Q: The target is a HIT family hydrolase from Similichlamydia: MKTVFQKIIEGELPAEKILETEQLLVIKDIAPVSSHHFLIIPKKFYVTLDDLPDEELAISVEIFRVAKKLAKIFSLEGHYRLILNVGAQGGQSVFHLHVHFIGGDLLEGQSILQTH

The starting design is a 67-residue minibinder: MKKKSKKSERKKYRKRQRRIYRKKAKRILRKLKEIRKAAPKSNGPKDRKAAKLWMEEKLQGLKAALQ

Where do they meet?

A: Mostly along the binder's second helix, which runs past a hydrophobic target patch including V4, F5, I8, L13 and I30, and on to S93 and F95. The first helix reaches target Q114 and H116. All structures and outcomes here are computed predictions, untested by experiment. Each mutant of the binder is compared with the reference, the best design so far.

Q: Would Y13V/Q17Y hurt how this binder sticks to the target?

A: Yes, it's predicted to hurt. Both first-helix residues only graze target Q89, yet the mutant cannot be placed reliably on the target. Such faint contacts don't explain the loss.

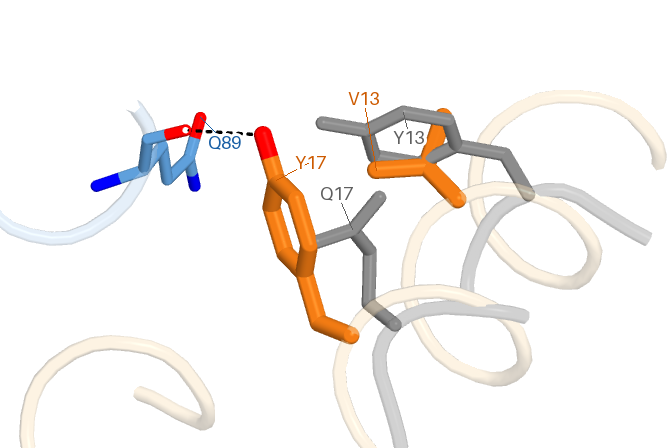
Q17Y and Y13V near target Q89, with old side chains gray, new ones orange and target residues blue. In every panel, a dashed line is a polar contact in that particular model; the description keeps to bonds found in a majority of the models.

Q: Characterise the binding outcome of K58R/A65G.

A: Impaired binding is predicted, again with an uncertain placement. In the reference's second helix, K58 leans on target H116, while A65 touches target A88 and forms a backbone hydrogen bond to Q89. Glycine removes a methyl group and may loosen the helix.

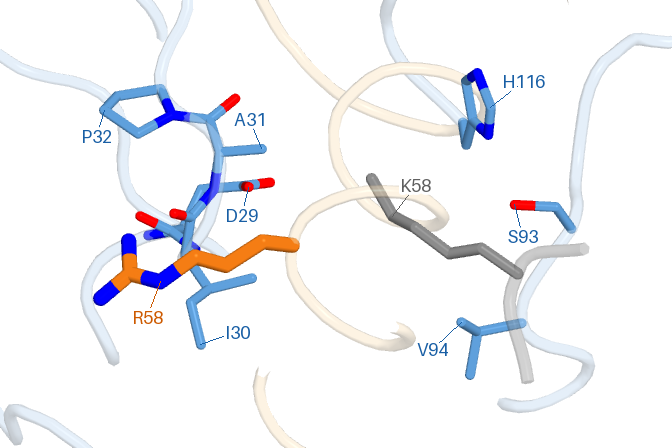
K58R laid onto the reference's pose, near target D29, S93 and H116.

Q: Before I order Y21I/K58R, does it hurt binding?

A: No, it's predicted to help, and it becomes the reference. R58 keeps the contact with target H116, adds S93 and forms a salt bridge with D29. Binder K24 gains a hydrogen bond to the target's G91 backbone. Position 21 has no lasting contact before or after, though it may still contribute. Arginine's success here casts suspicion on A65G in the previous mutant.

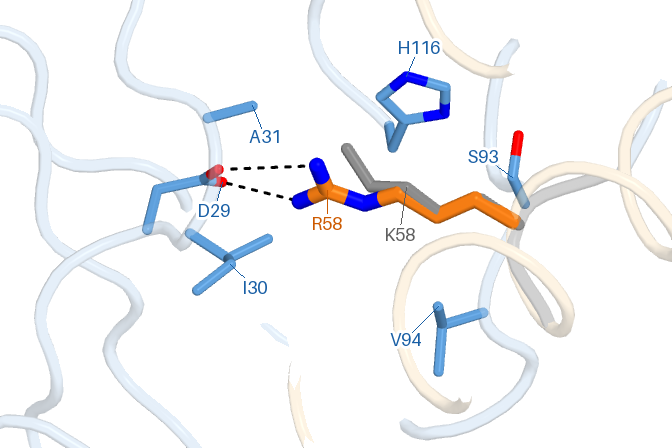
K58R beside target D29, S93 and H116.

Q: Is D47M/A64I expected to increase affinity?

A: Yes, an increase is expected, and both mutations carry forward. In the second helix, M47 rests against target P14, which aspartate only brushed, and I64 reaches target F95, with which alanine had no stable contact in the reference. Larger nonpolar side chains plausibly suit both rings, though their shares can't be separated.

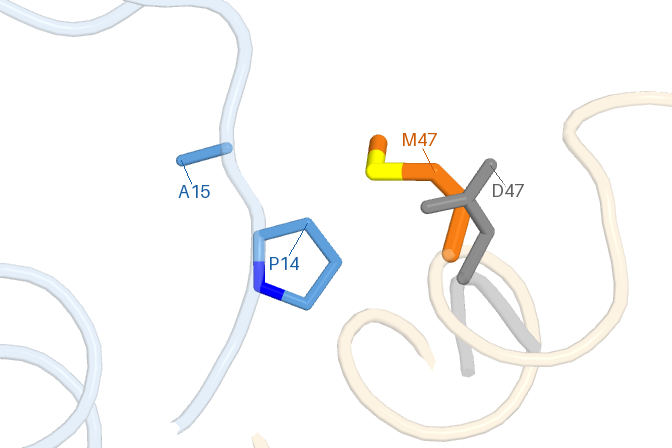
D47M beside target P14 and A15.

Q: Would P40A/W54N weaken the binder's hold?

A: Yes, predicted binding weakens. Binder W54 nestles among target V4, F5, I8, I27, D29, I30 and L39, whereas asparagine reaches only V4 and I30. A small polar group probably leaves this greasy pocket underfilled. Loop position 40 makes no persistent contact either way.

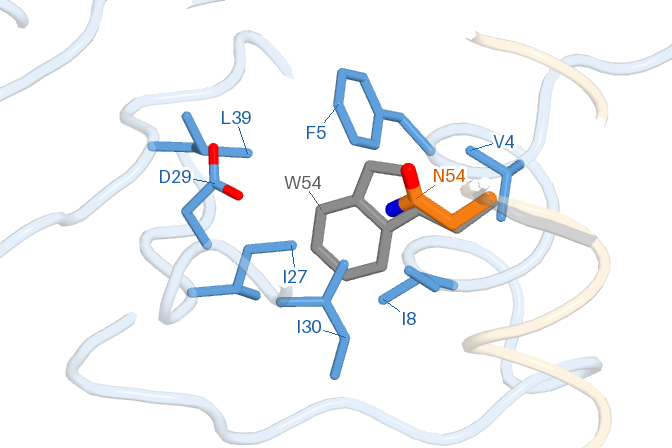
W54N among target V4, F5, I8, I27, I30 and L39.

Q: What is the binding outcome of R10K/G61N?

A: Binding is predicted to be impaired. Position 10 stays clear of the target. G61, in the second helix, skims target A88, S93 and F95; asparagine hydrogen-bonds to the S93 backbone and meets F95. However, binder K24 loses target Q114 and H116, so the added bulk may shift the binder.

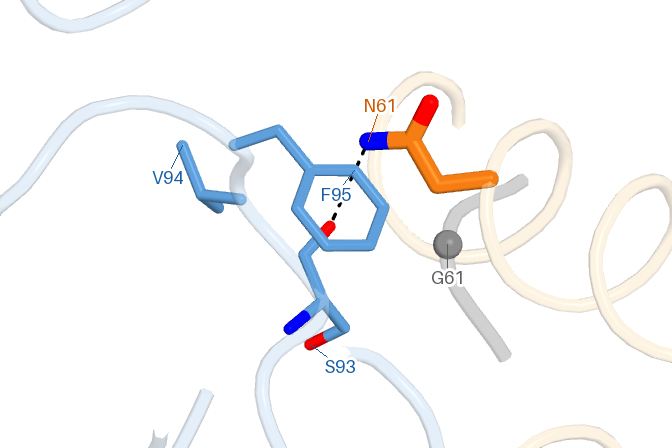
G61N beside target S93, V94 and F95.

Q: Before W54N/G61N goes on the order sheet, does it hurt binding?

A: Yes, predicted binding suffers badly. N54 again keeps only target V4 and I30, and N61's hydrogen bond to target S93 apparently cannot compensate. Binder K24 and R27 also lose contacts with the target.

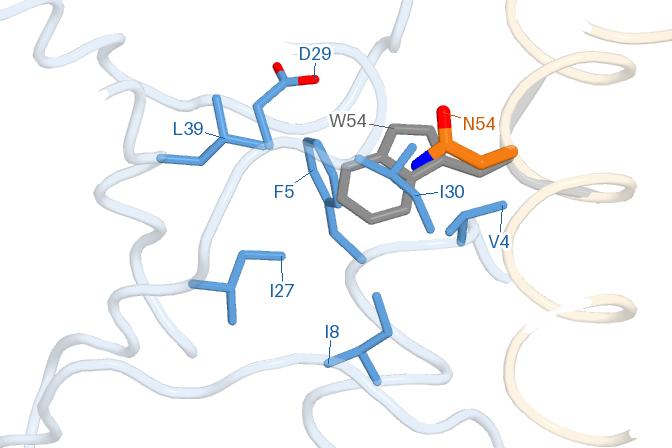
W54N against target V4, F5, I8 and I30.

Q: Should K24L/R58Y raise affinity?

A: No; a large decrease is expected, with no trustworthy bound arrangement. Binder K24 hydrogen-bonds to the target backbone at G91 and T115, which leucine's side chain cannot do. Tyrosine cannot reproduce R58's salt bridge to target D29 and may fit poorly. Either mutation could be responsible.

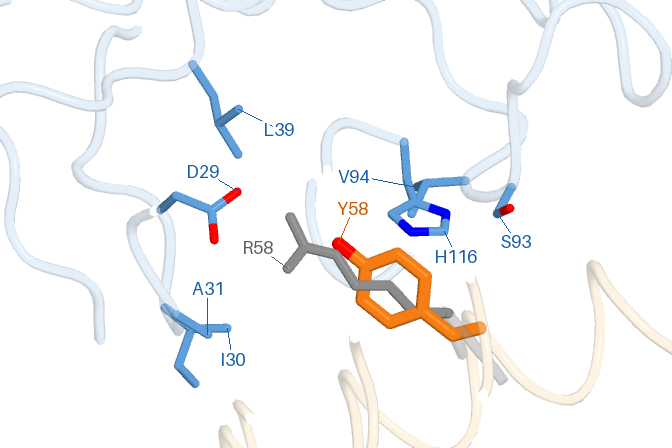
R58Y near target D29, S93 and H116.

Q: Would L53K/W54R hurt binding?

A: Yes, it's predicted to hurt greatly. K53 still touches target L13, as leucine did. R54 retains target V4, I8 and I30 and hydrogen-bonds to the K28 backbone, but loses F5, I27, D29 and L39. Placing positive charges against this hydrophobic patch is probably costly.

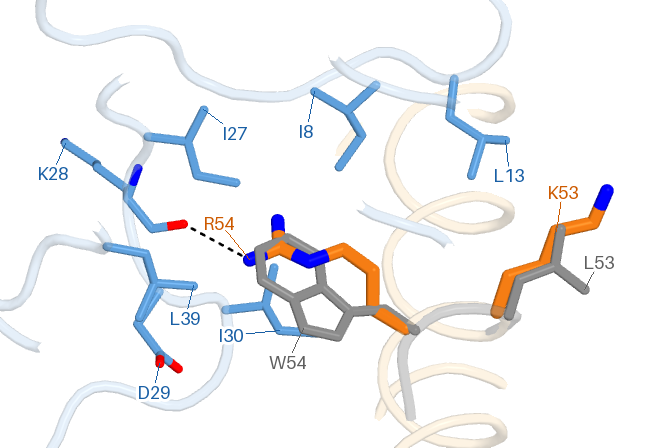
W54R and L53K near target I8, L13, K28 and I30.

Q: Characterise the outcome of R58G/I64F.

A: Severely impaired binding is predicted. G58 gives up target D29 and H116 and only brushes S93 and V94, while F64 meets target F95 as isoleucine did. A gap at 58 and a floppier helix are likely causes, though phenylalanine may contribute.

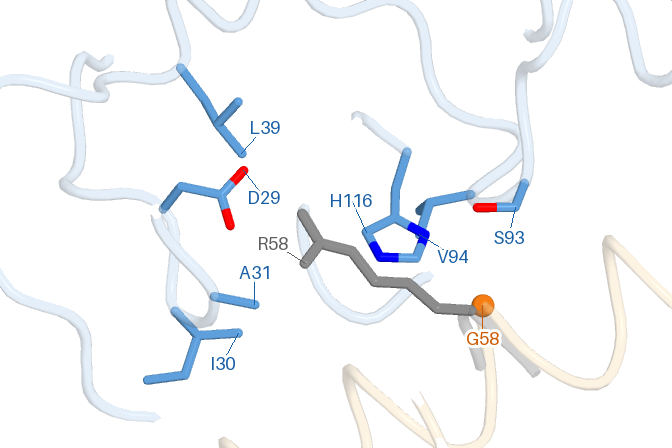
R58G near target D29, S93, V94 and H116.

Q: Before I order I20L/R58M, does binding suffer?

A: No, it's predicted to improve, making this the new reference. In the first helix, L20 settles against target L113, which isoleucine only grazed. M58 keeps target H116 and trades D29 and S93 for I30, while binder K31 gains target A31. So the salt bridge is dispensable, perhaps because nonpolar contact can replace it, though the gain belongs to the pair.

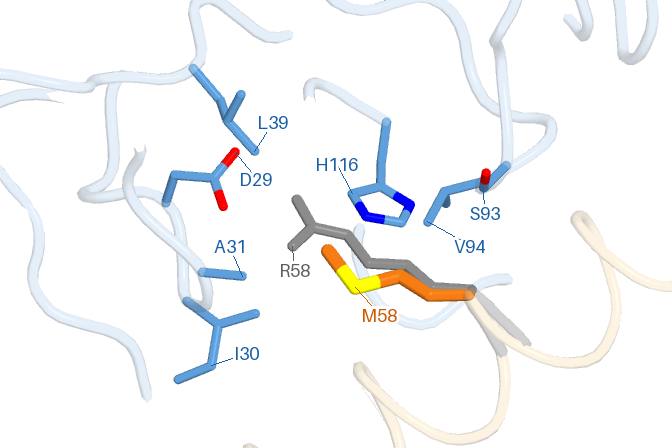
R58M beside target D29, I30 and H116.

Q: Is W54N/G61N expected to increase affinity on this new reference?

A: No; a large decrease is expected. N54 leaves most of the pocket untouched, and although N61 bonds to the target's S93 backbone, binder L62, I64 and A65 lose target H116, F95 and A88 respectively. The second helix seems to sit less snugly.

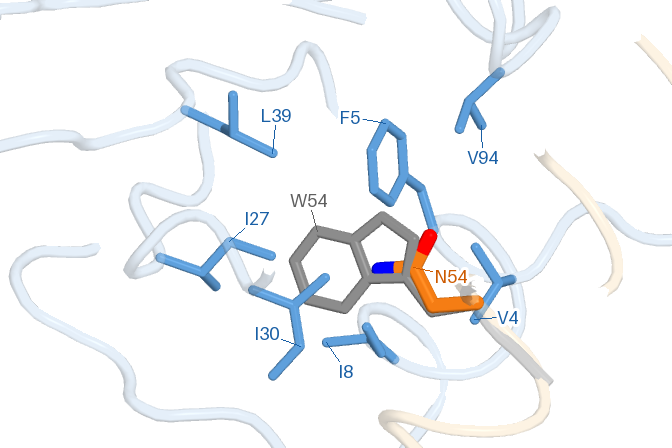
W54N near target V4, F5, I30 and L39.

Q: Would M58R/G61N loosen the binder's grip?

A: Yes, sharply, in the prediction. R58 loses methionine's contact with target I30 and hydrogen-bonds to S93 and the Q114 backbone, without bridging to D29. N61 also bonds to target S93. Meanwhile binder L20 and K24 lose contacts, suggesting that the new bonds come at the first helix's expense.

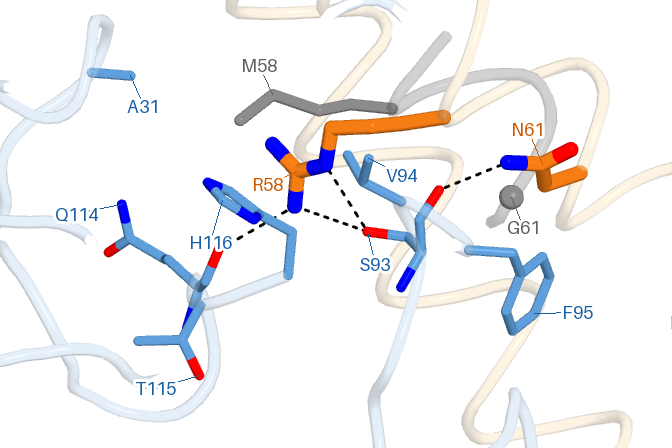
M58R and G61N near target S93, F95, Q114 and H116.

Q: How does G61N/A65G affect binding?

A: Predicted binding is impaired. G65 keeps the backbone bond to target Q89 but loses A88. N61 presses against target S93 and F95, while binder M58 leaves target I30. Both the lost methyl and the added bulk could matter.

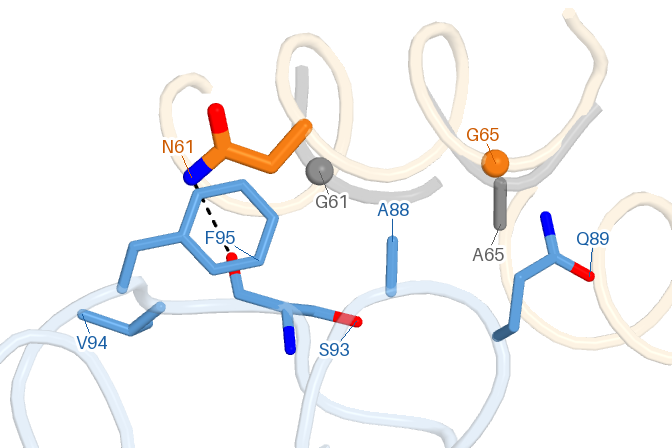
G61N and A65G beside target A88, Q89, S93 and F95.

Q: Before K23R/E57Y goes on order, does it hurt binding?

A: Yes, predicted binding suffers heavily. Position 23 has no regular target contact with either residue. In the second helix, E57 touches target T3 and V4 and hydrogen-bonds to the V4 backbone; tyrosine keeps the touch but not the bond. That suggests a well-placed acceptor matters more here than bulk.

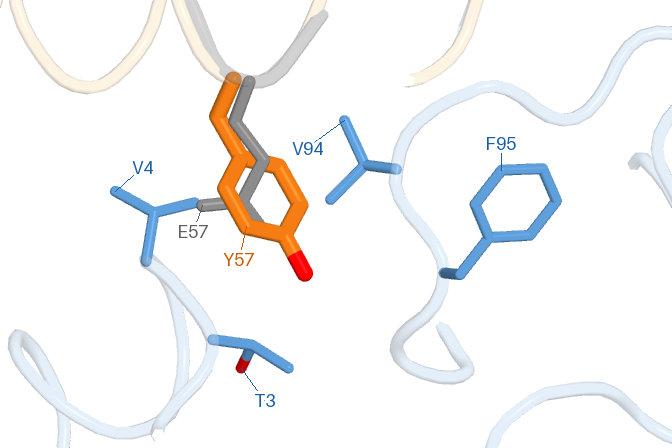
E57Y beside target T3 and V4.

Q: Is Y13F/G61N expected to strengthen binding?

A: No; a decrease is expected. Neither ring at 13 engages the target consistently. N61 makes its usual bond to target S93, but binder M58, L62 and I64 lose target I30, H116 and F95 respectively. Crowding at 61 is the likelier explanation.

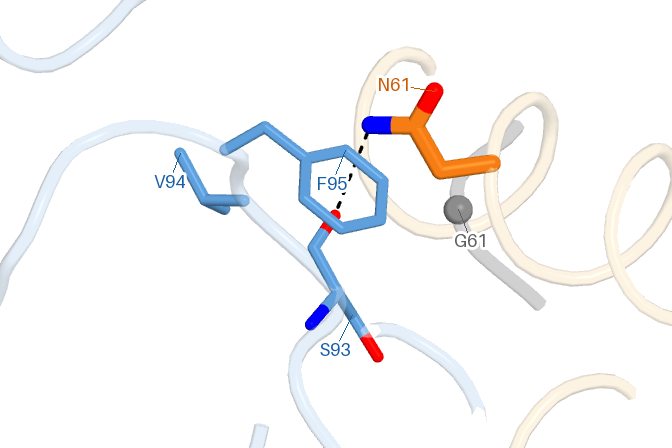
G61N next to target S93, V94 and F95.

Q: Would M58R/A65G hurt how the binder sticks?

A: Yes, it's predicted to hurt a lot. R58 restores the salt bridge to target D29 but gives up I30, and G65 loses target A88. Each trades away a nonpolar contact, and glycine may also fray the helix end.

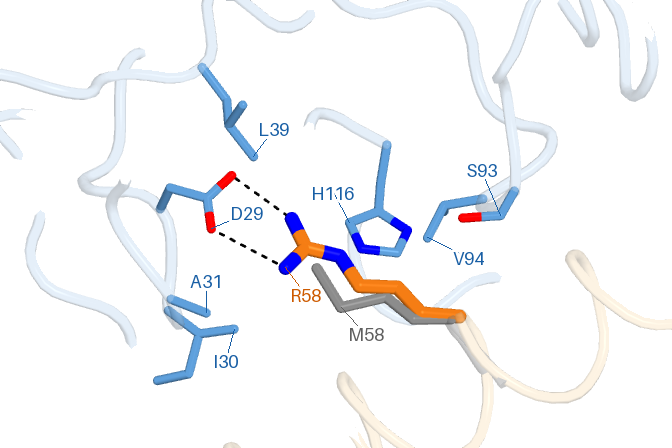
M58R near target D29, I30 and H116.

Q: Characterise the binding outcome of Q17M/G61N.

A: Impaired binding is predicted. M17 reaches target Q89, where glutamine had no lasting contact, and binder Y13 bonds to that residue's backbone. But alongside N61's bond to target S93, its neighbours again lose target I30, H116 and F95. Asparagine at 61 loses with every partner, which implicates it without isolating it.

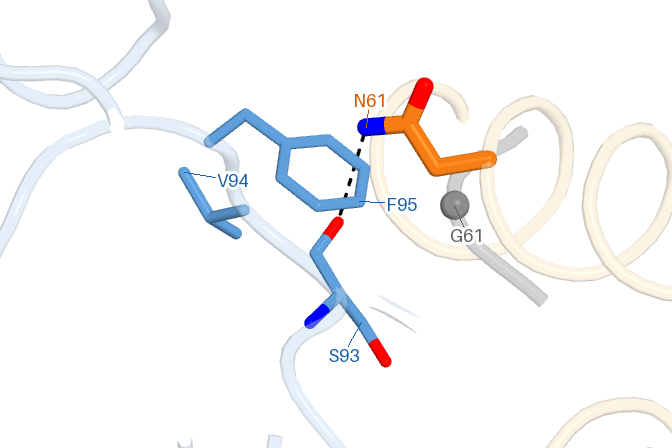
G61N facing target S93, V94 and F95.

Q: Before I order Y13F/M58R, does it hurt binding?

A: Yes, binding is predicted to suffer. Position 13 remains out of steady contact. R58 pairs with target D29 and touches S93, but both it and binder M55 lose target I30. This suggests that covering I30 is worth more than the salt bridge, though Y13F could play a part.

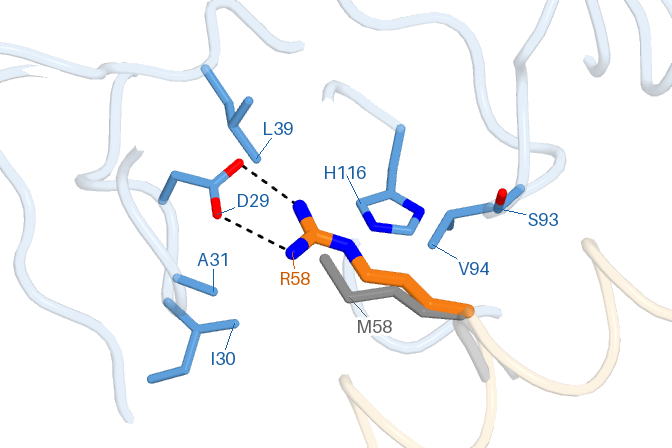
M58R beside target D29, I30, S93 and H116.

Q: Which design is best overall?

A: The one carrying I20L/Y21I/D47M/K58M/A64I relative to the start. It is predicted to bind far better, with a confidently modelled interface: MKKKSKKSERKKYRKRQRRLIRKKAKRILRKLKEIRKAAPKSNGPKMRKAAKLWMEEMLQGLKIALQ

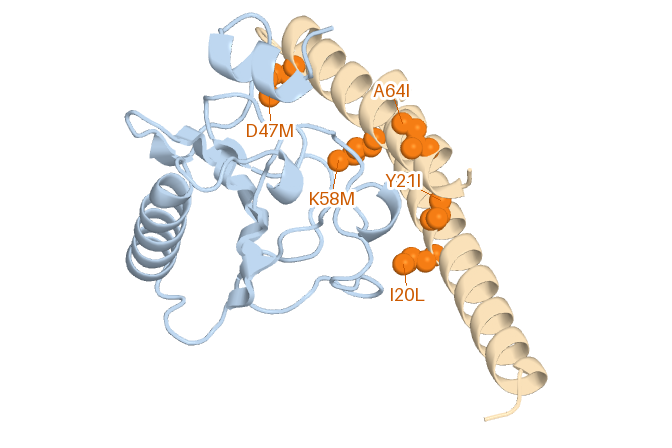
The final complex, with the target pale blue, the binder pale orange and side chains that differ from the start as orange spheres.

Q: What does this target want from a binder?

A: The predictions favor a large aromatic at binder position 54, with tryptophan filling the pocket around target V4, F5, I8 and L39. Around it they favor nonpolar side chains: M47 on target P14, L53 on L13, M58 on I30 and H116, I64 on F95, A65 on A88 and L20 on L113. The favored polar contacts reach the target's backbone, from binder E57 to V4 and from binder K24 to G91 and T115. Position 61 seems best left as glycine.

They disfavor small polar or charged residues at 54, glycine at 58 or 65, asparagine at 61, tyrosine at 57 or 58, and leucine at 24. Mutations came in pairs, so these preferences are inferences, firmest where they recur. A new hydrogen bond or salt bridge tends not to pay when it displaces the surrounding nonpolar contacts.